# Fitting a nanobody to ACOT12

How does a protein grip a surface where a tryptophan lies among charged side chains? It must cover the ring while giving nearby charges either partners or access to water. This site on human acetyl-coenzyme A thioesterase (ACOT12) poses that problem for our binder, a nanobody.

The target sequence: CIHWDISKQASLSDSNVEALKKLAAKRGWEVTSTVEKIKIYTLEEHDVLSVWVEKHVGSPAHLAYRLLSDFTKRPLWDPHFVSCEVIDWVSEDDQLYHITCPILNDDKPKDLVVLVSRRKPLKDGNTYTVAVKSVILPSVPPSPQYIRSEIICAGFLIHAIDSNSCIVSYFNHMSASILPYFAGNLGGWSKSIEETAASCIQFLENPPDD

The starting nanobody: QVQLVESGGGLVQAGGSLRLSCAASGFTFSDYAMAWFRRAPGKEREFVAAINMRGSNTMYTDSVKGRFTISRDHAKNTVSLQMNSLRPEDTAVYYCAAMPRKSYFRYEMEYDYWGQGTRVTVSA

Backbone model:
């Protein structure tokens, strides 16, 4: 977890984005599942597991970016999220969120305080970025209702294919402490990951009216 | 019984200044991001400026950067827009708006509460 420091806000936001890009650019990703529009990769480093879920989506990239970068909409398609509330903005494209998760295996539910950093492609680029990492925010301390948890590095890279379709890649660098919620035994979790990815595709192709 | 009441509009010559004020009541002011929007004659309402809940970050549309300053006062429950170096293109009705904990401050549909507007006319 990174302590939030107002004097370094821009640097922290850029490092959030760069961490996701570095994770995506690592070598050694292995395909563990391929189903129709969904491909799942894993990368094992020491005792840390990373997951990459690649989804082909029949929606313009800019629309997918707008929907996925708005975490208040995340619970509409992702069953791992109960609520996502904006704590505040730290720039136009960087927001702090408080996230709550469902109870799993008899324990208290988990919560998260995260920085979400969103970036449109540069003039010559074609990739949208939504990067997520946990931060320590003194104004939102851990509470006894939840187990305060941590995301090291997660997010979406969205690559335009044509005017009506894109590739949405979700990445998550998991610590061993959160494996039961996100990865665990990949053979046992592959179907849950596939179902969540399918729900994401459906949401992006059929967004709710505002 | 939420209310947002704008004041400070009027007629001013190009190059001049005005300060708009918006008094807020009926909700917990510190739980809302605040913004100014404007509607010029014959145009759609457009984003002008926003300020986050804590008052530590501000955002502006490109055409007003360096000329307009948004601020908020939590003790008085007010948000203000200092408008300097006014141009005829700034002529519009200016609206104060409040957004709860949402992601996109530039989209007017994200704002729950709106004032009635105050008219600003900038003569050449």
């Amino acid at each position: 977890c990174i302590h939030w420091d107002i004097s370094k806000q821009a640097s922290l936001s850029d490092s959030n984005v760069e961490a996701l890009k570095k994770l995506a650019a690592k070598r050694g990703w292995e395909v563990t599942s391929t189903v129709e529009k969904i491909k799942i990769y894993t990368l094992e480093e020491h005792d840390v597991l990373s997951v990459w879920v690649e989804k082909h989506v029949g929606s313009p990239a800019h629309l997918a970016y707008r929907l996925l970068s708005d975490f208040t909409k995340r619970p509409l398609w992702d069953p791992h999220f109960v609520s996502c509330e904006v704590i505040d903005w730290v720039s136009e494209d960087d927001q702090l969120y408080h996230i709550t998760c469902p109870i799993l295996n008899d324990d208290k539910p988990k919560d998260l305080v995260v920085l979400v950093s969103r970036r449109k492609p540069l003039k010559d680029g074609n990739t949208y970025t939504v990067a997520v990492k946990s931060v320590i925010l003194p104004s939102v301390p851990p509470s006894p209702q939840y187990i305060r948890s941590e995301i090291i590095c997660a997010g979406f890279l969205i690559h335009a294919i044509d005017s009506n379709s894109c590739i949405v890649s979700y990445f998550n660098h998991m610590s061993a402490s959160i494996l039961p919620y996100f990865a665990g035994n990949l053979g046992g979790w592959s179907k849950s990951i596939e179902e969540t990815a399918a729900s994401c595709i459906q949401f992006l192709e059929n967004p709710p009216d505002d | 019984q939420v209310q947002l009441v704008e004041s400070g509009g009027g007629l001013v010559q190009a190059g001049g200044s005005l300060r708009l004020s918006c008094a807020a009541s009926g909700f917990t002011f510190s739980d809302y991001a605040m913004a100014w929007f404007r509607r010029a004659p014959g145009k759609e309402r457009e984003f002008v400026a926003a300020i986050n809940m804590r008052g530590s970050n501000t955002m502006y549309t490109d055409s007003v950067k360096g000329r307009f300053t948004i601020s908020r006062d939590h003790a008085k429950n007010t948000v203000s827009l200092q408008m300097n170096s006014l141009r005829p293109e700034d002529t519009a009705v200016y609206y104060c708006a409040a957004m709860p904990r949402k992601s996109y401050f530039r989209y007017e549909m994200e704002y729950d509460y709106w004032g009635q507007g105050t008219r600003v006319t900038v003569s050449a």

Every verdict on binding, like every structure here, comes from computation rather than measurement. Numbering is sequential along each chain and follows no antibody scheme.

At the start, the binder's CDR2 loop lies along the target strand bearing Asp88 and Trp89, while CDR3 also reaches the target's Arg66 and Asp70. Each round mutates the current lead, the best design so far.

## Round 1: tyrosine in place of Phe105

The binder's Phe105, in CDR3, rests against the target's Trp89 and Glu92. What is your call on tyrosine: keep, cut or indifferent?

Cut; predicted binding worsens sharply. No reliable pose emerges, so contacts cannot explain why one added hydroxyl costs so much.

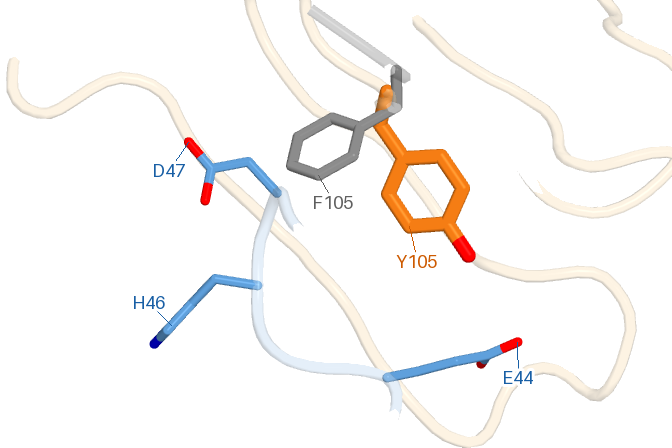
Tyrosine (orange) in place of Phe105 (gray), with target Glu44, His46 and Asp47 (blue) and the old binder overlaid on the new pose. These views use one predicted model apiece and draw its polar contacts as dashes; some don't hold up in repeat predictions, and the text doesn't count them.

## Round 2: tyrosine in place of Met59, tryptophan in place of Phe105

The binder's Met59, in CDR2, touches target Glu92, as does Phe105, which also meets target Trp89. Would two larger side chains be a gain or a loss?

A large predicted loss, with no trustworthy placement of the nanobody. Crowding is plausible, but we cannot blame either mutation alone.

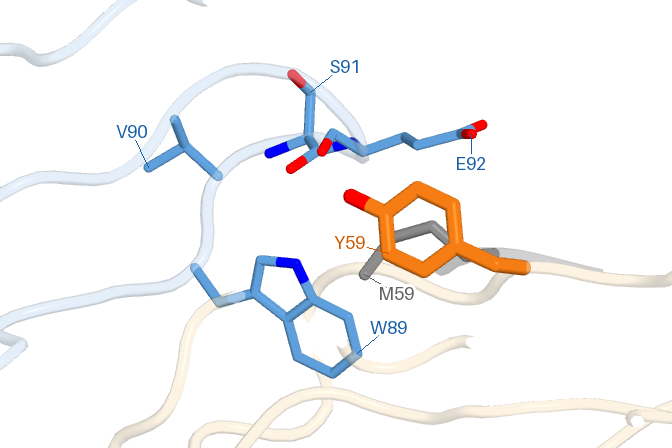
Tyrosine in place of Met59, with target Trp89, Val90, Ser91 and Glu92.

## Round 3: histidine in place of Asn52, lysine in place of Met53

In CDR2, Asn52 hydrogen-bonds to the target's Asp88 and Trp89 backbone. Its neighbor Met53 leans on that aspartate and bonds to it through the main chain. Is changing both a good idea or a bad one?

A bad one; modelled binding drops steeply and the pose is uncertain. Losing the asparagine's bonds may matter, though the pair leaves that open. The start remains the current lead.

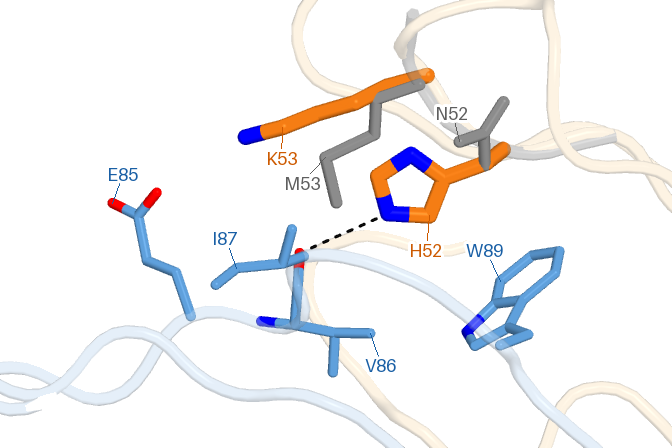
Histidine and lysine in place of Asn52 and Met53, overlaid in the new pose, with target Val86, Ile87 and Trp89.

## Round 4: tryptophan in place of Met53, tyrosine in place of Phe105

The binder's Met53 contacts target Asp88, and its Phe105 contacts target Trp89 and Glu92. True or false: this variant and the current lead bind about equally?

False; the variant is predicted to bind better, and both mutations carry forward. Trp53 lies against target Val86 and Trp89. Tyr105 keeps the old ring's partners, adds target Ser91 and hydrogen-bonds to the Glu92 backbone. Several CDR2 hydrogen bonds also rearrange.

Tyrosine alone fares badly in round 1, so Trp53 makes the difference between those variants, perhaps by steadying CDR2 on nonpolar surface. Whether it needs the tyrosine is untested.

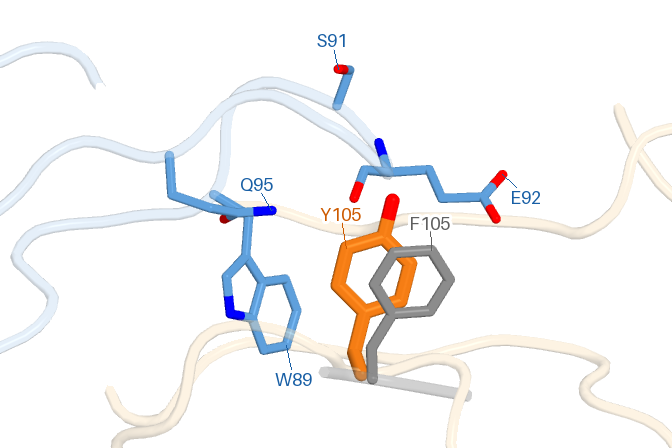
Tyrosine in place of Phe105, with target Trp89, Ser91, Glu92 and Gln95.

## Round 5: asparagine in place of Met99

Met99, in CDR3, only grazes target Trp89. Can a smaller, polar residue here be regarded as beneficial?

No, it is computed to be strongly detrimental, leaving no dependable pose. So faint a contact hardly explains that; methionine may instead support the loop's shape.

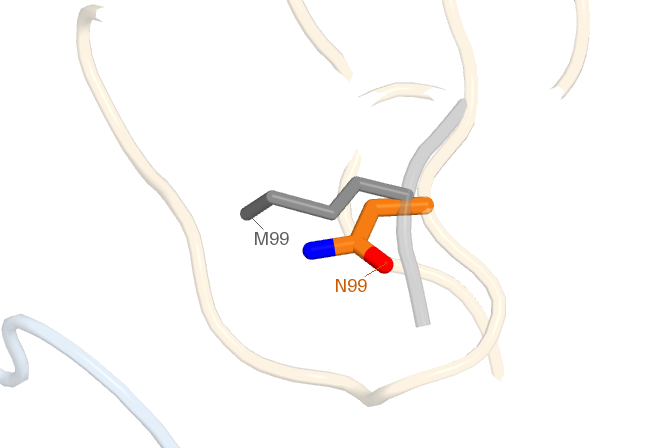
Asparagine in place of Met99, overlaid in the new pose.

## Round 6: isoleucine in place of Lys102, phenylalanine in place of Tyr105

In CDR3, the backbone of Lys102 hydrogen-bonds to target Trp89, while Tyr105 bonds to the target's Glu92 backbone. Which tag fits this pair: better, worse or tie?

Worse, by a wide predicted margin, with no settled pose. Phenylalanine lacks the hydroxyl, and branched isoleucine may strain the loop; either could be responsible.

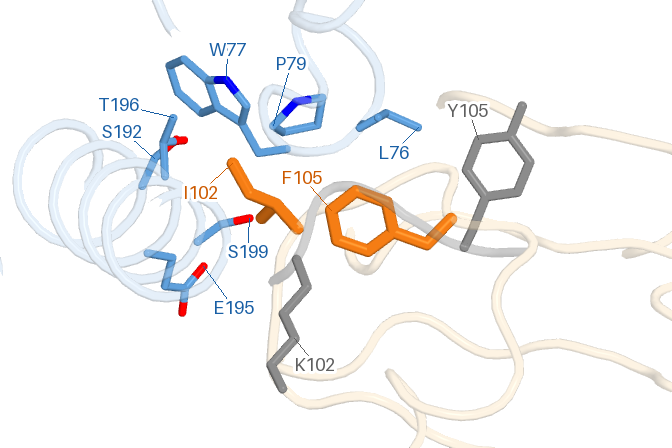
Isoleucine and phenylalanine in place of Lys102 and Tyr105, overlaid in the new pose, with target Trp77, Pro79 and Glu195.

## Round 7: histidine in place of Arg101, phenylalanine in place of Tyr105

Arg101, in CDR3, just brushes target Thr72 and Val86, while the binder's Tyr105 sits against target Trp89, Ser91 and Glu92. Do we keep this pair, cut it or shrug?

Cut it; expected binding falls a long way, and the complex is uncertain. Removing the hydroxyl is again a suspect, but so is replacing the arginine.

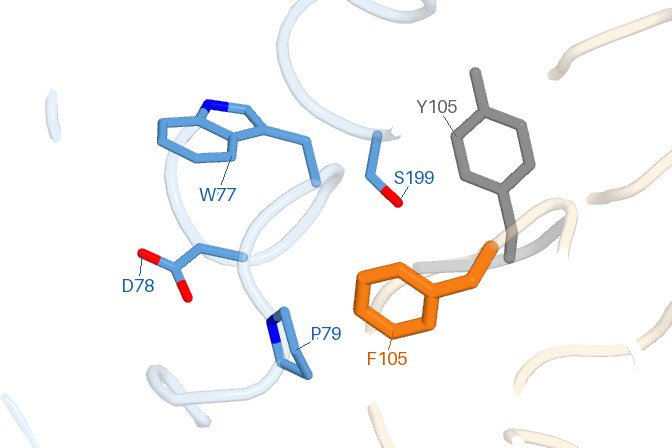
Phenylalanine in place of Tyr105, overlaid in the new pose, with target Trp77, Asp78 and Pro79.

## Round 8: glycine in place of Ser103, phenylalanine in place of Tyr105

Ser103, in CDR3, hydrogen-bonds to target Gln95 and Tyr97, and Tyr105 to the target's Glu92 backbone. Is trimming both a gain or a loss?

A heavy predicted loss, without a credible pose. Two hydroxyls go, and glycine may loosen the loop. Phenylalanine is never tried alone in this lead, so its share stays unknown.

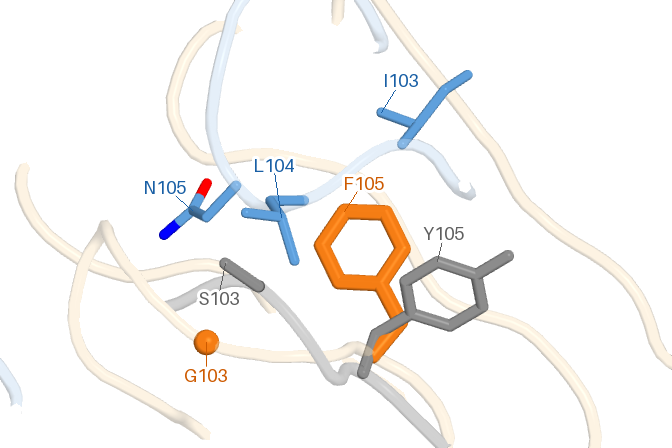
Glycine and phenylalanine in place of Ser103 and Tyr105, overlaid in the new pose, with target Ile103, Leu104 and Asn105.

## Round 9: aspartate in place of Met109

Met109, in CDR3, makes only glancing contact with target Arg66. So, aspartate: good idea or bad?

Good idea; predicted affinity rises greatly, and this becomes the current lead. Asp109 forms a salt bridge with that arginine, and the charge pairing probably drives the gain. Nearby, binder Tyr107 gains a hydrogen bond to target Arg118, while binder Tyr104 trades a bond to target Ser69 for contact with target Gln95.

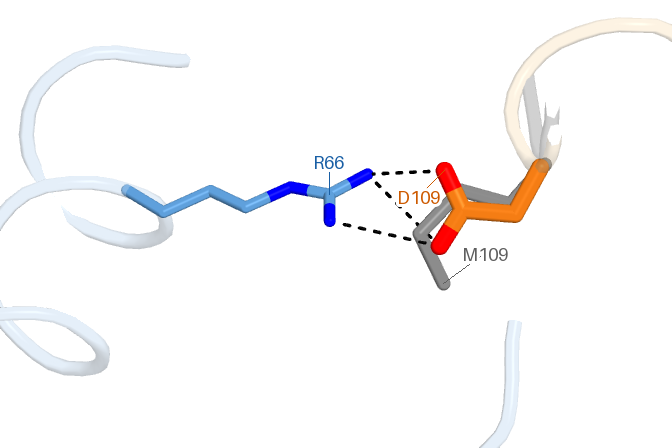
Aspartate in place of Met109, with target Arg66.

## Round 10: phenylalanine in place of Lys102

The binder's Lys102 bonds to target Trp89 through its backbone. True or false: phenylalanine leaves binding about the same?

False; computed binding is far worse, and no convincing pose appears. The backbone bond does not explain this. Both hydrophobic replacements occur in losing variants, suggesting that the loop prefers a flexible, charged residue here.

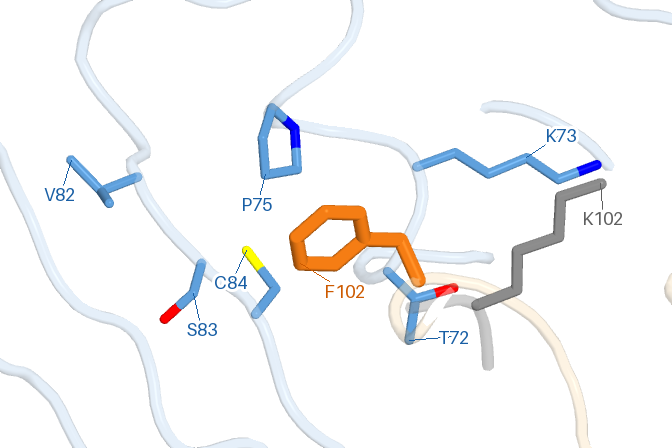
Phenylalanine in place of Lys102, overlaid in the new pose, with target Thr72, Lys73 and Pro75.

## Round 11: tryptophan in place of Met59

The binder's Met59 now rests on target Trp89 and Val90. Can we count tryptophan as beneficial?

No, it is predicted to be very harmful, and the nanobody's position becomes unreliable. The double ring may be too large for this space.

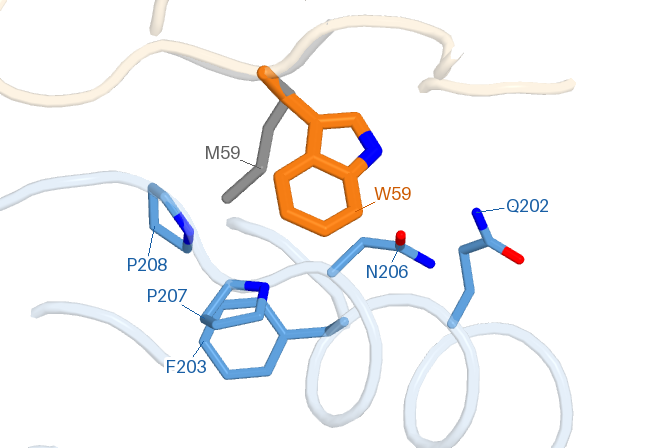
Tryptophan in place of Met59, overlaid in the new pose, with target Gln202, Phe203 and Asn206.

## Round 12: phenylalanine in place of Arg54

Arg54, in CDR2, hydrogen-bonds to the backbone of target Ile87. How would you tag phenylalanine: better, worse or tie?

Worse, in the prediction. Phe54 finds no lasting partner, and binder Met59 loses touch with target Val90. This acidic stretch probably suits a positively charged hydrogen-bond donor, and arginine stays.

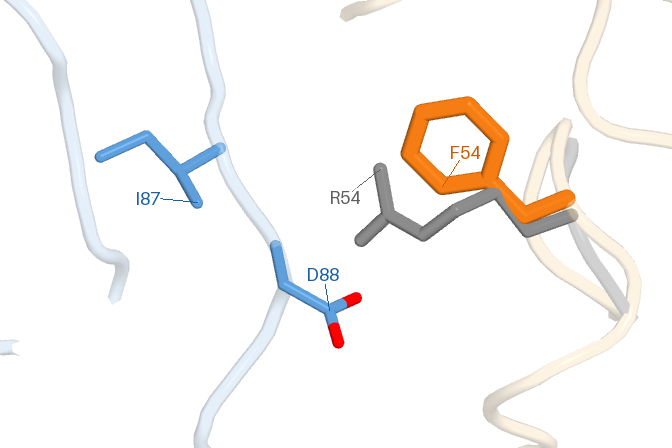
Phenylalanine in place of Arg54, with target Ile87 and Asp88.

## Round 13: phenylalanine in place of Met59

In the current lead, Met59 still touches target Trp89 and Val90. Your call on phenylalanine: keep, cut or indifferent?

Keep; modelled binding improves, giving a new current lead. Phe59 holds both contacts and adds target Ser91. Elsewhere, binder Ser103 gains a hydrogen bond to target Asp70, though binder Asn57 loses one to target Asp88. A single ring seems to fit where tryptophan does not. Tyrosine's showing in round 2 is clouded by its companion mutation.

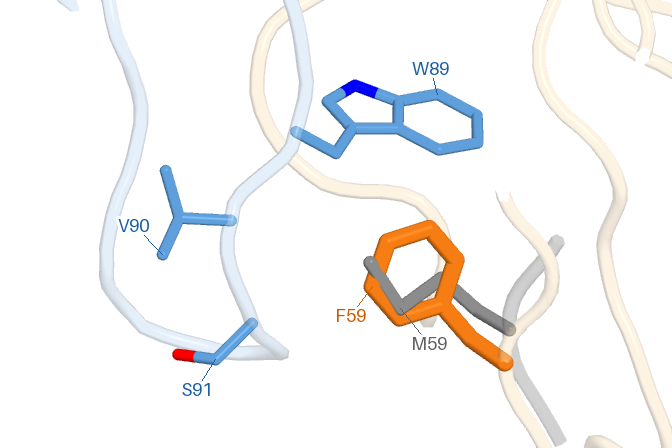
Phenylalanine in place of Met59, with target Trp89, Val90 and Ser91.

## Round 14: arginine in place of Ser103

The binder's Ser103 now hydrogen-bonds to target Asp70 and Tyr97, and through its backbone to target Trp89 and Gln95. Would arginine be a gain or a loss?

A large predicted loss, with no secure pose, so serine stays. Arginine could in principle pair with the aspartate, but probably cannot fit this close network.

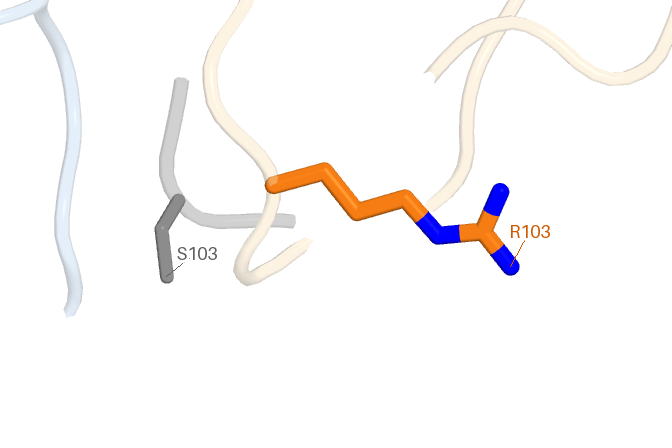
Arginine in place of Ser103, overlaid in the new pose.

## What this target asks of a binder

The best design comes from round 13. It carries Trp53, Phe59, Tyr105 and Asp109, and is predicted to bind far better than the start.

Its sequence: QVQLVESGGGLVQAGGSLRLSCAASGFTFSDYAMAWFRRAPGKEREFVAAINWRGSNTFYTDSVKGRFTISRDHAKNTVSLQMNSLRPEDTAVYYCAAMPRKSYYRYEDEYDYWGQGTRVTVSA

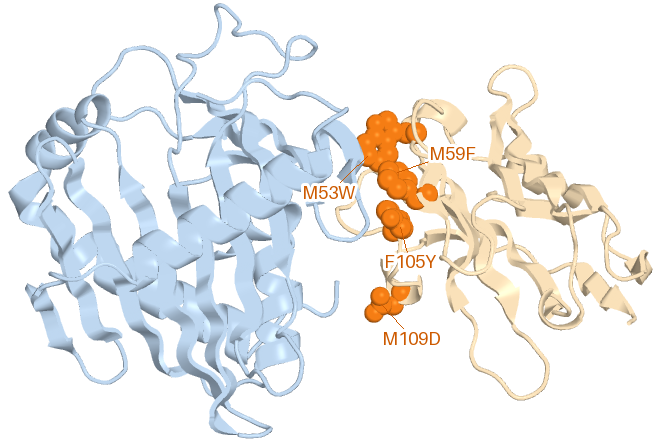
The final complex, with the target pale blue, the binder pale orange and side chains that differ from the start as orange spheres.

The predictions favor surrounding the target's Trp89 with the binder's aromatic Trp53, Phe59 and Tyr105, along with nonpolar Met99. Context matters, since Tyr105 fares well only alongside Trp53.

Around that center, they favor complementary charges: binder Arg54 with target Asp88, binder Arg106 with target Glu92, and binder Asp109 with target Arg66. Binder position 103 appears to need a small side chain that can hydrogen-bond.

They disfavor oversized residues, such as tryptophan at binder position 59 or arginine at 103, as well as polar asparagine at 99 and phenylalanine in place of the charged Arg54 or Lys102.